How do you grip a patch of protein that is both oily and acidic? Our target, an Ets-1-like protein, offers a site where phenylalanines and other hydrophobic residues sit among glutamates and an aspartate. Covering the oily groups is generally favorable, but taking water away from a carboxylate costs energy unless something replaces it.

Here is the target: MTEALKASFASWEKEQIRLNIVKDPRQWSESNVAQWLCWAIREFSLEGVTLHQFYMRGKDICSMGKESFLARAPPFMGDILWEHLEILQKGK

And here is our starting binder, a nanobody: QVQLVESGGALVQPGGSLRLSCAASGFPYPPLLVRWYRQAPGKEREWVAGMLLFTDKISYEDSVKGRFTISRDDARNTVYLQMNSLKPEDTAVYYCNVLTRGGYWGQGTQVTVSS

A model of the two together, with the target as the first chain:
Amino acid sequence: MTEALKASFASWEKEQIRLNIVKDPRQWSESNVAQWLCWAIREFSLEGVTLHQFYMRGKDICSMGKESFLARAPPFMGDILWEHLEILQKGK
Amino acid sequence: QVQLVESGGALVQPGGSLRLSCAASGFPYPPLLVRWYRQAPGKEREWVAGMLLFTDKISYEDSVKGRFTISRDDARNTVYLQMNSLKPEDTAVYYCNVLTRGGYWGQGTQVTVSS
């Protein structure tokens, strides 16, 4: 992953701290997942992404696999979300 | 200071080819997704092709598959749309859309396919 891509996601760290959300997405509550989605939708103007598509705990979204994850979101929009989710799971 | 400029639109005969360019500069955040849209007079803007810039994912609208190819030149910060086997129904203003932190639209380039 390039430094440029990390810069695009950098504002999440501020939002995470402000909302007291743990770093490991596998430990996120349904509310934490919703807060992450709200940030992403606003930050990137994600078309057609809604909270209902991922009304679940972090462990559930992290364990479903890329193919299943992308199927729940509009084309391209899910890829942006998935990329960030992968970065967060690696602890970087 | 953001600039997003499409070019390459022209009048061409059916069966002909054109290459559109979308040149980007001045973005404060890296582009993540480039999409081409088109709008014929009196019709809704429709999606044509898209490319994620951080992966190899490219996708096309069904009516252009096999005829149009999206590509990029990172050194020039430019995305291309190669259009082959053009038909009168491809006549439209073509727009480039860049997604980063927010979406940006170019001003469009006119493609006319006519005998």
């Amino acid at each position: 992953m390039t430094e440029a891509l990390k810069a695009s996601f950098a504002s999440w760290e501020k939002e995470q701290i402000r909302l007291n959300i743990v770093k490991d997405p596998r430990q996120w509550s349904e509310s934490n997942v919703a807060q992450w989605l709200c940030w992403a939708i606003r930050e990137f103007s994600l078309e057609g992404v809604t909270l209902h598509q991922f009304y679940m705990r972090g462990k559930d979204i992290c364990s479903m696999g890329k193919e299943s994850f992308l199927a729940r979101a509009p084309p391209f929009m899910g890829d942006i979300l998935w990329e960030h989710l992968e970065i967060l799971q690696k602890g970087k | 200071q953001v600039q997003l400029v499409e070019s390459g639109g022209a009048l061409v005969q059916p069966g002909g080819s054109l290459r559109l360019s979308c040149a980007a500069s001045g973005f404060p955040y890296p582009p993540l997704l480039v999409r081409w849209y088109r709008q014929a007079p009196g019709k809704e803007r429709e999606w044509v092709a898209g490319m994620l810039l951080f992966t190899d994912k490219i996708s096309y609208e069904d009516s252009v598959k096999g005829r149009f190819t999206i590509s990029r030149d990172d050194a020039r910060n430019t995305v291309y749309l190669q259009m082959n086997s053009l038909k009168p129904e491809d006549t439209a203003v073509y727009y480039c859309n860049v997604l980063t932190r927010g979406g940006y639209w170019g001003q469009g380039t006119q493609v006319t396919v006519s005998s």

Every structure and outcome here comes from computational prediction, not measurement. Numbering runs sequentially along each chain and follows no antibody scheme.

At the outset, the nanobody's Leu33, Trp47, Leu52 and Ser59 gather around target Phe76. Its Leu32 and Arg101 meet target Phe44, and its Phe54 lies against target Leu5, Ile80 and Glu83. Binder Arg35, Lys57 and Arg101 pair with target Glu47, Asp79 and Glu43, respectively. Each variant builds on the best design so far.

## Variant 1: position 59

Should Ser59→Trp be made, recognition of the target is predicted to deteriorate sharply. This CDR2 serine rests against target Phe76, and tryptophan keeps that contact while reaching the neighboring Pro75. The contacts alone don't explain the loss, though the rigid indole may be hard to accommodate. We keep serine.

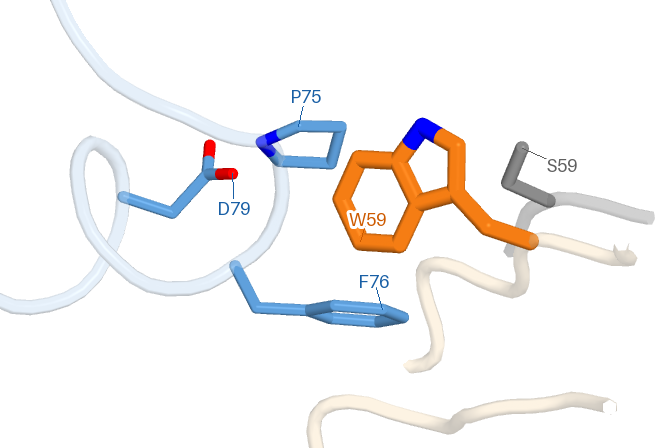
Ser59→Trp beside target Pro75, Phe76 and Asp79, with the old side chain gray, the new one orange and target residues blue. Dashes in these pictures mark polar contacts in a single prediction; the text counts only contacts that most of the models share.

## Variant 2: positions 29 and 54

The predicted consequence of Tyr29→Asp + Phe54→Leu is weakened binding. In CDR1, tyrosine grazes target Ala7, while aspartate finds no lasting partner. In CDR2, leucine holds target Leu5 and Glu83 but gives up Ile80, which binder Leu52 picks up. Either change could be responsible, and we keep neither.

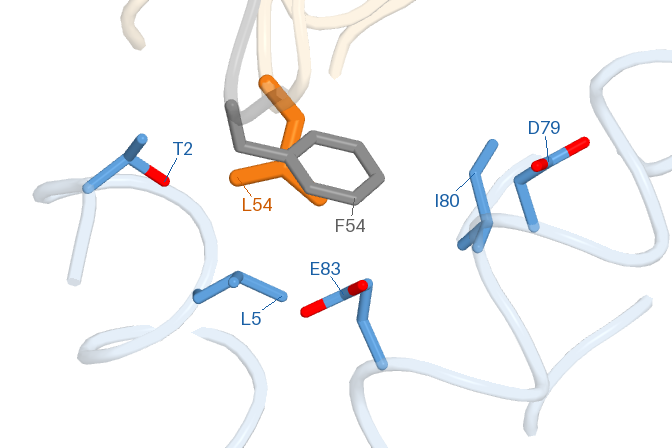
Phe54→Leu near target Leu5, Ile80 and Glu83.

## Variant 3: position 32

Compared with the best design so far, the binder carrying Leu32→Arg shows a loss of predicted affinity. This CDR1 residue leaves target Ser8 and Phe44 for Ala4 and a salt bridge with Glu83, and binder Phe54 slips off target Leu5. Apparently the new charge pair does not repay the lost packing, so leucine stays.

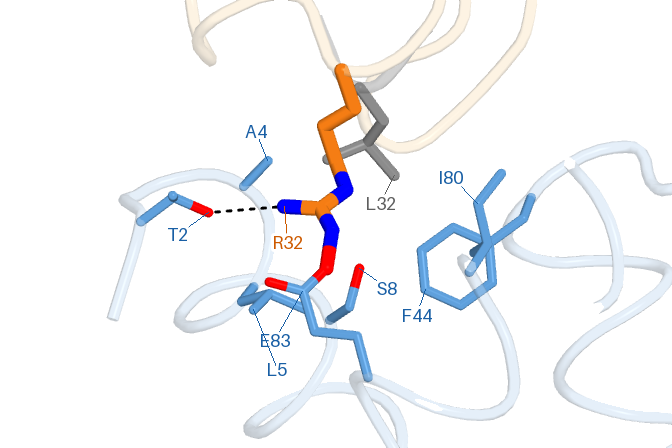
Leu32→Arg among target Ala4, Ser8, Phe44 and Glu83.

## Variant 4: positions 59 and 99

After Ser59→Met + Leu99→Lys, the binder is expected to bind tighter. In CDR3, Leu99 only skims the target. Lysine donates hydrogen bonds to the backbone of target Phe44 and Ser45, pairs with Glu47 and lies against Met77, a plausible use of a hydrocarbon stem with a charged tip.

Binder Met59 touches target Pro75 and Phe76, as tryptophan does, but with a flexible chain that may settle more easily. We can't divide the credit, and both changes go forward.

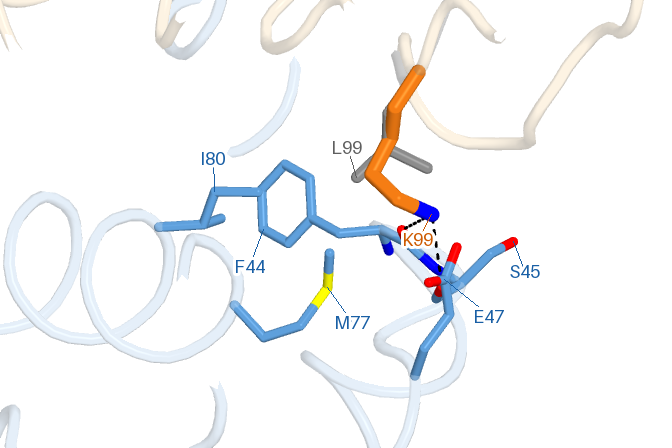
Leu99→Lys with target Phe44, Ser45, Glu47 and Met77.

## Variant 5: position 52

Should we make Leu52→Val, recognition is predicted to improve. This CDR2 position touches target Phe76 and Asp79 with either side chain, so its contacts offer no clear explanation. Perhaps compact valine lets the surfaces fit better; binder Arg101 also trades a backbone hydrogen bond to target Ser45 for contact with Ser8. Valine is carried forward.

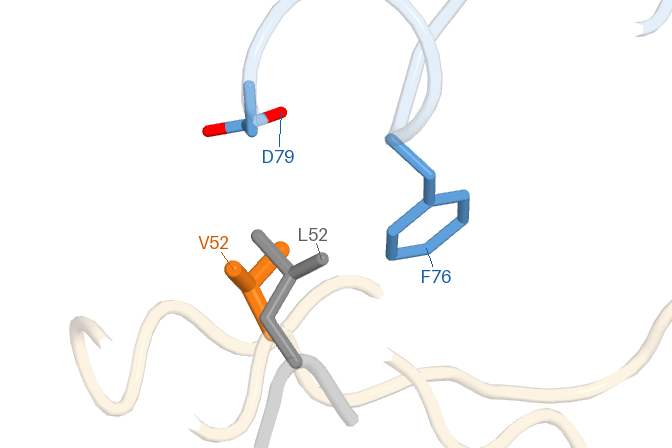
Leu52→Val beside target Phe76 and Asp79.

## Variant 6: position 50

The computed consequence of Gly50→Gln is greatly weakened binding. This CDR2 glycine lies just within reach of target Phe76. With glutamine, the complex cannot be modelled reliably, so we have no new contacts to read. The absence of a side chain may be what leaves room for the target's ring. Glycine stays.

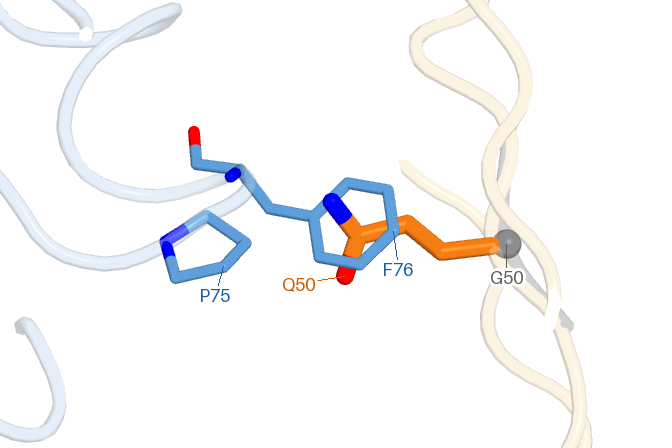
Gly50→Gln, laid onto the earlier design's pose, near target Pro75 and Phe76.

## Variant 7: positions 29 and 32

Against the best design so far, the binder with Tyr29→Phe + Leu32→Ala shows a large loss of predicted affinity. Position 29 lets go of target Ala7. At position 32, leucine now spans target Phe44 and Ile80, whereas alanine reaches only Phe44. Breaking that hydrophobic span is a plausible cost, although neither change is tested alone. We drop both.

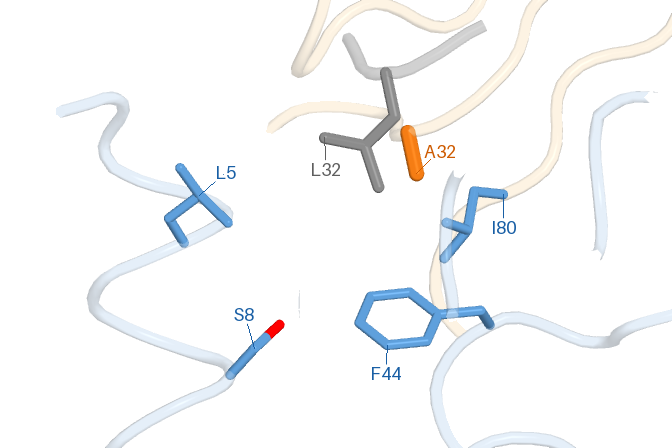
Leu32→Ala with target Phe44 and Ile80.

## Variant 8: position 52

After Val52→Gly, the binder is expected to bind more loosely. Glycine loses target Asp79 and scarcely reaches Phe76, which also loses contact with binder Arg35. So shrinking this position seems to help only up to a point: valine outperforms both leucine and glycine, and it remains.

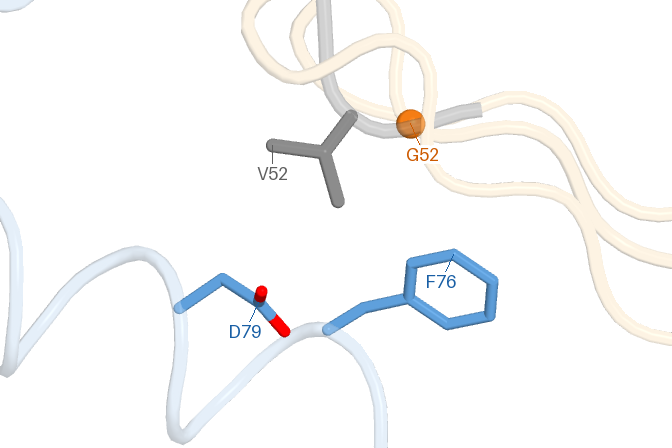
Val52→Gly beside target Phe76 and Asp79.

## Variant 9: positions 33 and 54

Should Leu33→Val + Phe54→Asn be made, modelled recognition deteriorates severely. Binder Phe54 by now covers target Met1, Leu5, Asp79, Ile80 and Glu83, while small, polar asparagine touches only Thr2. In CDR1, valine keeps target Phe76 and adds Ile80. That points to the missing ring, without proving it. Neither change is kept.

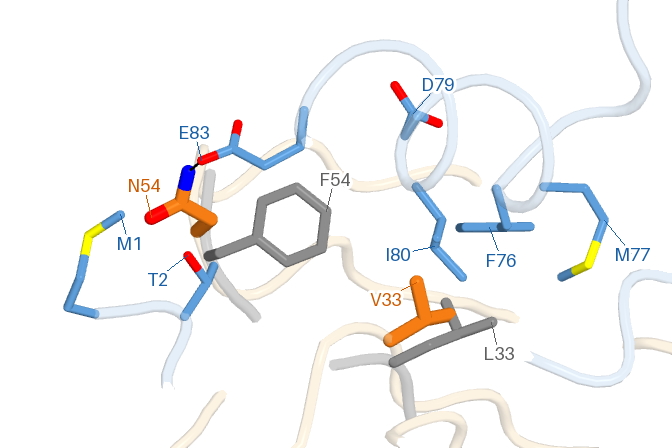
Phe54→Asn + Leu33→Val among target Met1, Thr2, Phe76, Ile80 and Glu83.

## Variant 10: position 99

The predicted consequence of Lys99→Glu is much weaker binding. Glutamate leans on target Phe44, but the hydrogen bonds to the backbone of Phe44 and Ser45 vanish, along with the Met77 contact. A carboxylate cannot donate to backbone carbonyls, and nearby target Glu47 probably repels it. We keep lysine.

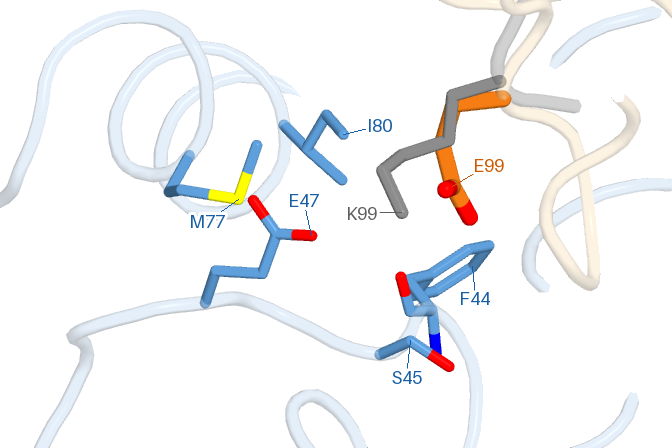
Lys99→Glu with target Phe44, Ser45, Glu47 and Met77.

## Variant 11: position 33

Compared with the best design so far, the binder carrying Leu33→His shows a steep loss of computed affinity. Leucine sits against target Phe76, while the histidine variant yields no trustworthy arrangement of the two proteins. A polar, rigid imidazole may be a poor fit for this oily spot. Leucine stays.

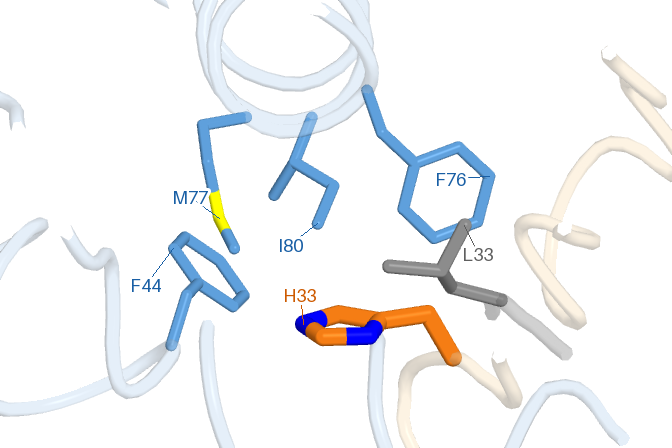
Leu33→His near target Phe44, Phe76, Met77 and Ile80.

## Variant 12: position 100

After Thr100→Ile, the binder is predicted to hold more loosely. Either side chain at this CDR3 position merely brushes target Phe44, so the added hydrocarbon gains no contact. Next door, binder Arg101 loses target Ser8, which suggests an indirect effect on the loop. We retain threonine.

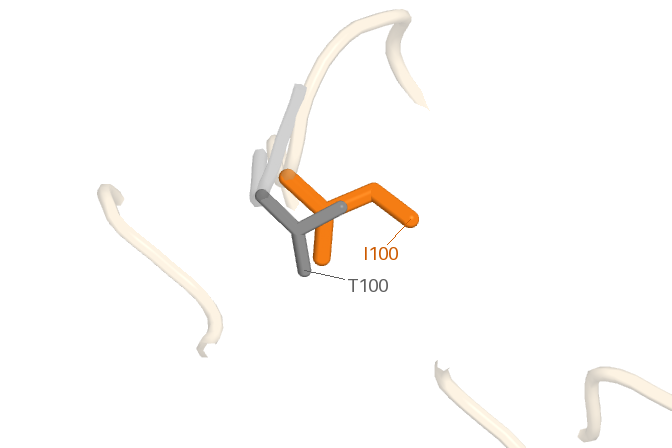
Thr100→Ile, with no target residue close enough to be drawn.

## Variant 13: positions 54 and 101

Should we make Phe54→Tyr + Arg101→Asn, recognition is expected to deteriorate greatly. Tyrosine gains a hydrogen bond to the backbone of target Asp79 but loses Met1 and Ile80. In CDR3, asparagine makes a backbone hydrogen bond with target Ser45, giving up arginine's salt bridge to Glu43 and its contacts with Ser8 and Phe44. The new hydrogen bonds seem poor compensation, and both changes are set aside.

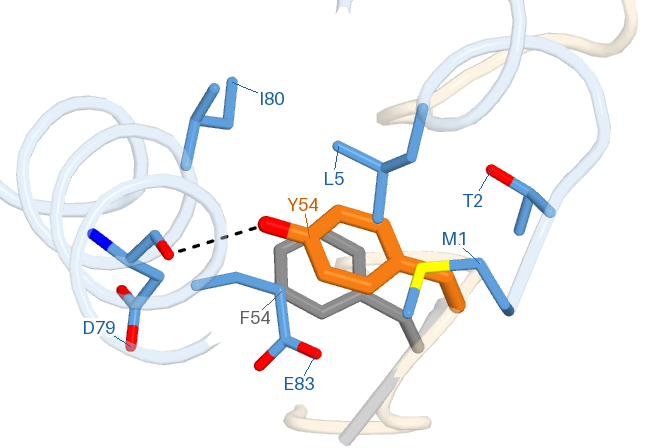
Phe54→Tyr among target Met1, Leu5, Asp79, Ile80 and Glu83.

## Variant 14: positions 51 and 101

The predicted consequence of Met51→Val + Arg101→Lys is strengthened binding. Lysine preserves the salt bridge to target Glu43 and the contacts with Ser8 and Phe44. It also nestles against Glu43 and hydrogen bonds to the Ser8 backbone. CDR2 position 51 hardly meets target Phe76 before or after. Lysine offers the more visible explanation, but valine could act within the nanobody. Both go forward.

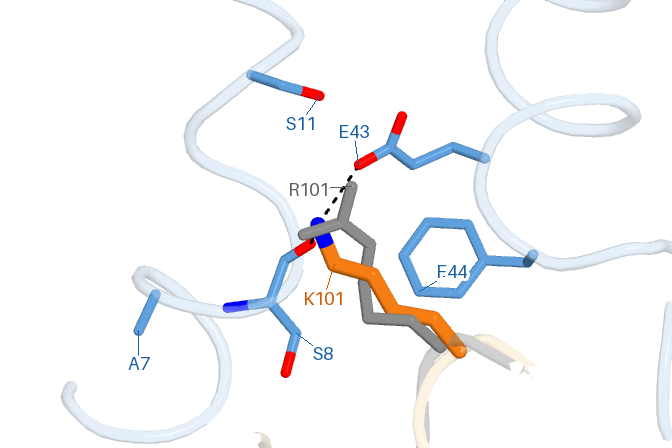
Arg101→Lys with target Ser8, Glu43 and Phe44.

## Variant 15: positions 32 and 50

Against the best design so far, the binder with Leu32→Val + Gly50→Ile shows a large loss of predicted affinity. No dependable complex emerges, so we reason from the earlier structure. Valine may be too short to span target Phe44 and Ile80, and isoleucine, like glutamine, may crowd target Phe76. We keep neither.

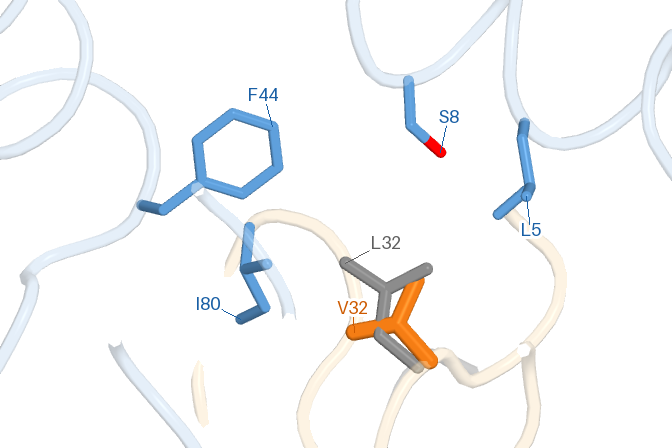
Leu32→Val, laid onto the earlier design's pose, near target Phe44 and Ile80.

## Variant 16: positions 53 and 54

After Leu53→Tyr + Phe54→Tyr, the binder is expected to bind far more loosely. CDR2 position 53 loses its faint contact with target Met1. Binder Tyr54 retains target Leu5 and Glu83 but not Met1, Asp79 or Ile80, and binder Leu32 and Leu33 also leave Ile80. The added hydroxyl may displace the ring, though Tyr54 is never tested alone. Both changes are dropped.

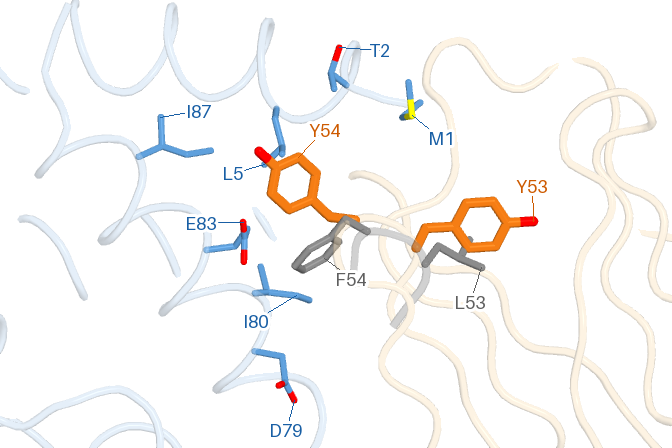
Phe54→Tyr + Leu53→Tyr near target Met1, Leu5, Asp79, Ile80 and Glu83.

## Variant 17: positions 54 and 101

Should Phe54→Trp + Lys101→Thr be made, computed recognition deteriorates sharply. The larger ring touches target Leu5 and Phe44, abandoning the helix that carries Asp79, Ile80 and Glu83. Threonine makes a backbone hydrogen bond with target Ser45 but has no charge to offer Glu43. Both losses may matter, and neither change survives.

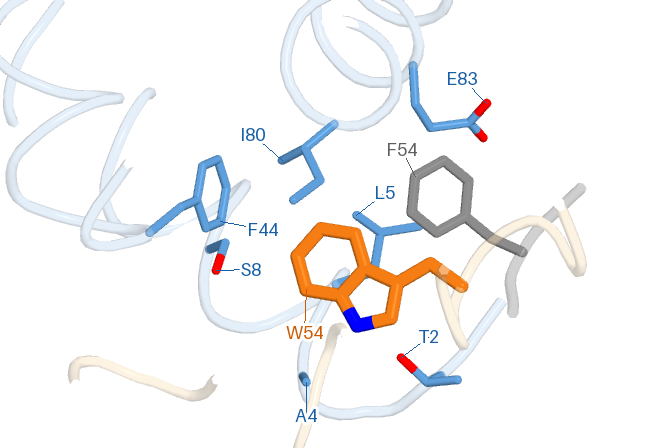
Phe54→Trp among target Leu5, Phe44, Ile80 and Glu83.

## Variant 18: positions 32 and 54

The modelled consequence of Leu32→Tyr + Phe54→Leu is much weaker binding. Tyrosine keeps target Phe44 and Ile80 and hydrogen bonds to the Phe44 backbone, while binder Lys99 loses its own bond there. Binder Leu54 covers only target Leu5 and Ile80. It looks as though a hydrogen bond is merely exchanged while packing shrinks. We discard the pair.

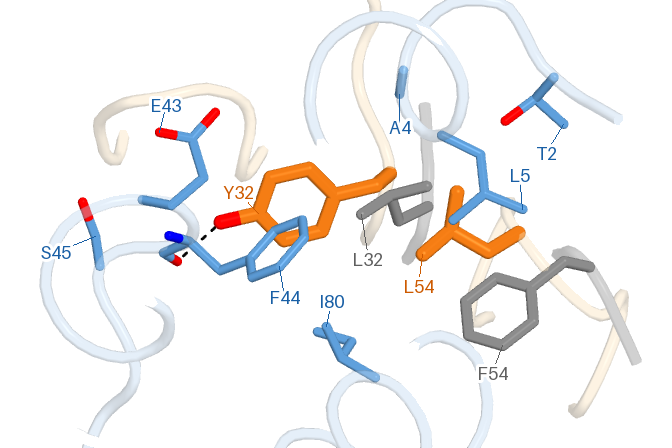
Phe54→Leu + Leu32→Tyr with target Leu5, Phe44 and Ile80.

## What this target asks of a binder

The best design overall is variant 14, carrying Met51→Val + Leu52→Val + Ser59→Met + Leu99→Lys + Arg101→Lys. Its interface is confidently modelled, and its predicted binding is far better than at the start.

Here is its sequence: QVQLVESGGALVQPGGSLRLSCAASGFPYPPLLVRWYRQAPGKEREWVAGVVLFTDKIMYEDSVKGRFTISRDDARNTVYLQMNSLKPEDTAVYYCNVKTKGGYWGQGTQVTVSS

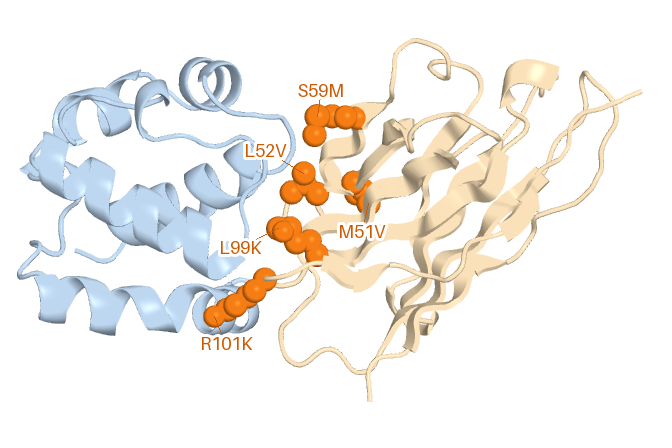
The whole final complex, with the target pale blue, the binder pale orange and side chains that differ from the start as orange spheres.

The predictions favor a closely fitted hydrophobic center. On the binder, that means leucine at 32 spanning target Phe44 and Ile80, and phenylalanine at 54 linking the target's N-terminal region to its Ile80 helix. Every variant replacing that phenylalanine fares worse, although each carries a second change. Around target Phe76, they favor binder Leu33, compact Val52 and flexible Met59 alongside the unchanged Trp47, with Gly50 leaving room.

Around that center, they favor positive hydrogen bond donors: binder Lys99 at the backbone of target Phe44 and Ser45, and binder Lys101 at target Glu43 and Ser8. Binder Arg35 and Lys57 supply salt bridges to target Glu47 and Asp79.

They disfavor bulk at binder position 50, tryptophan at 59, glycine at 52, histidine at 33, isoleucine at 100 and negative charge at 99, as well as any new salt bridge or hydrogen bond that comes at the expense of the hydrophobic fit.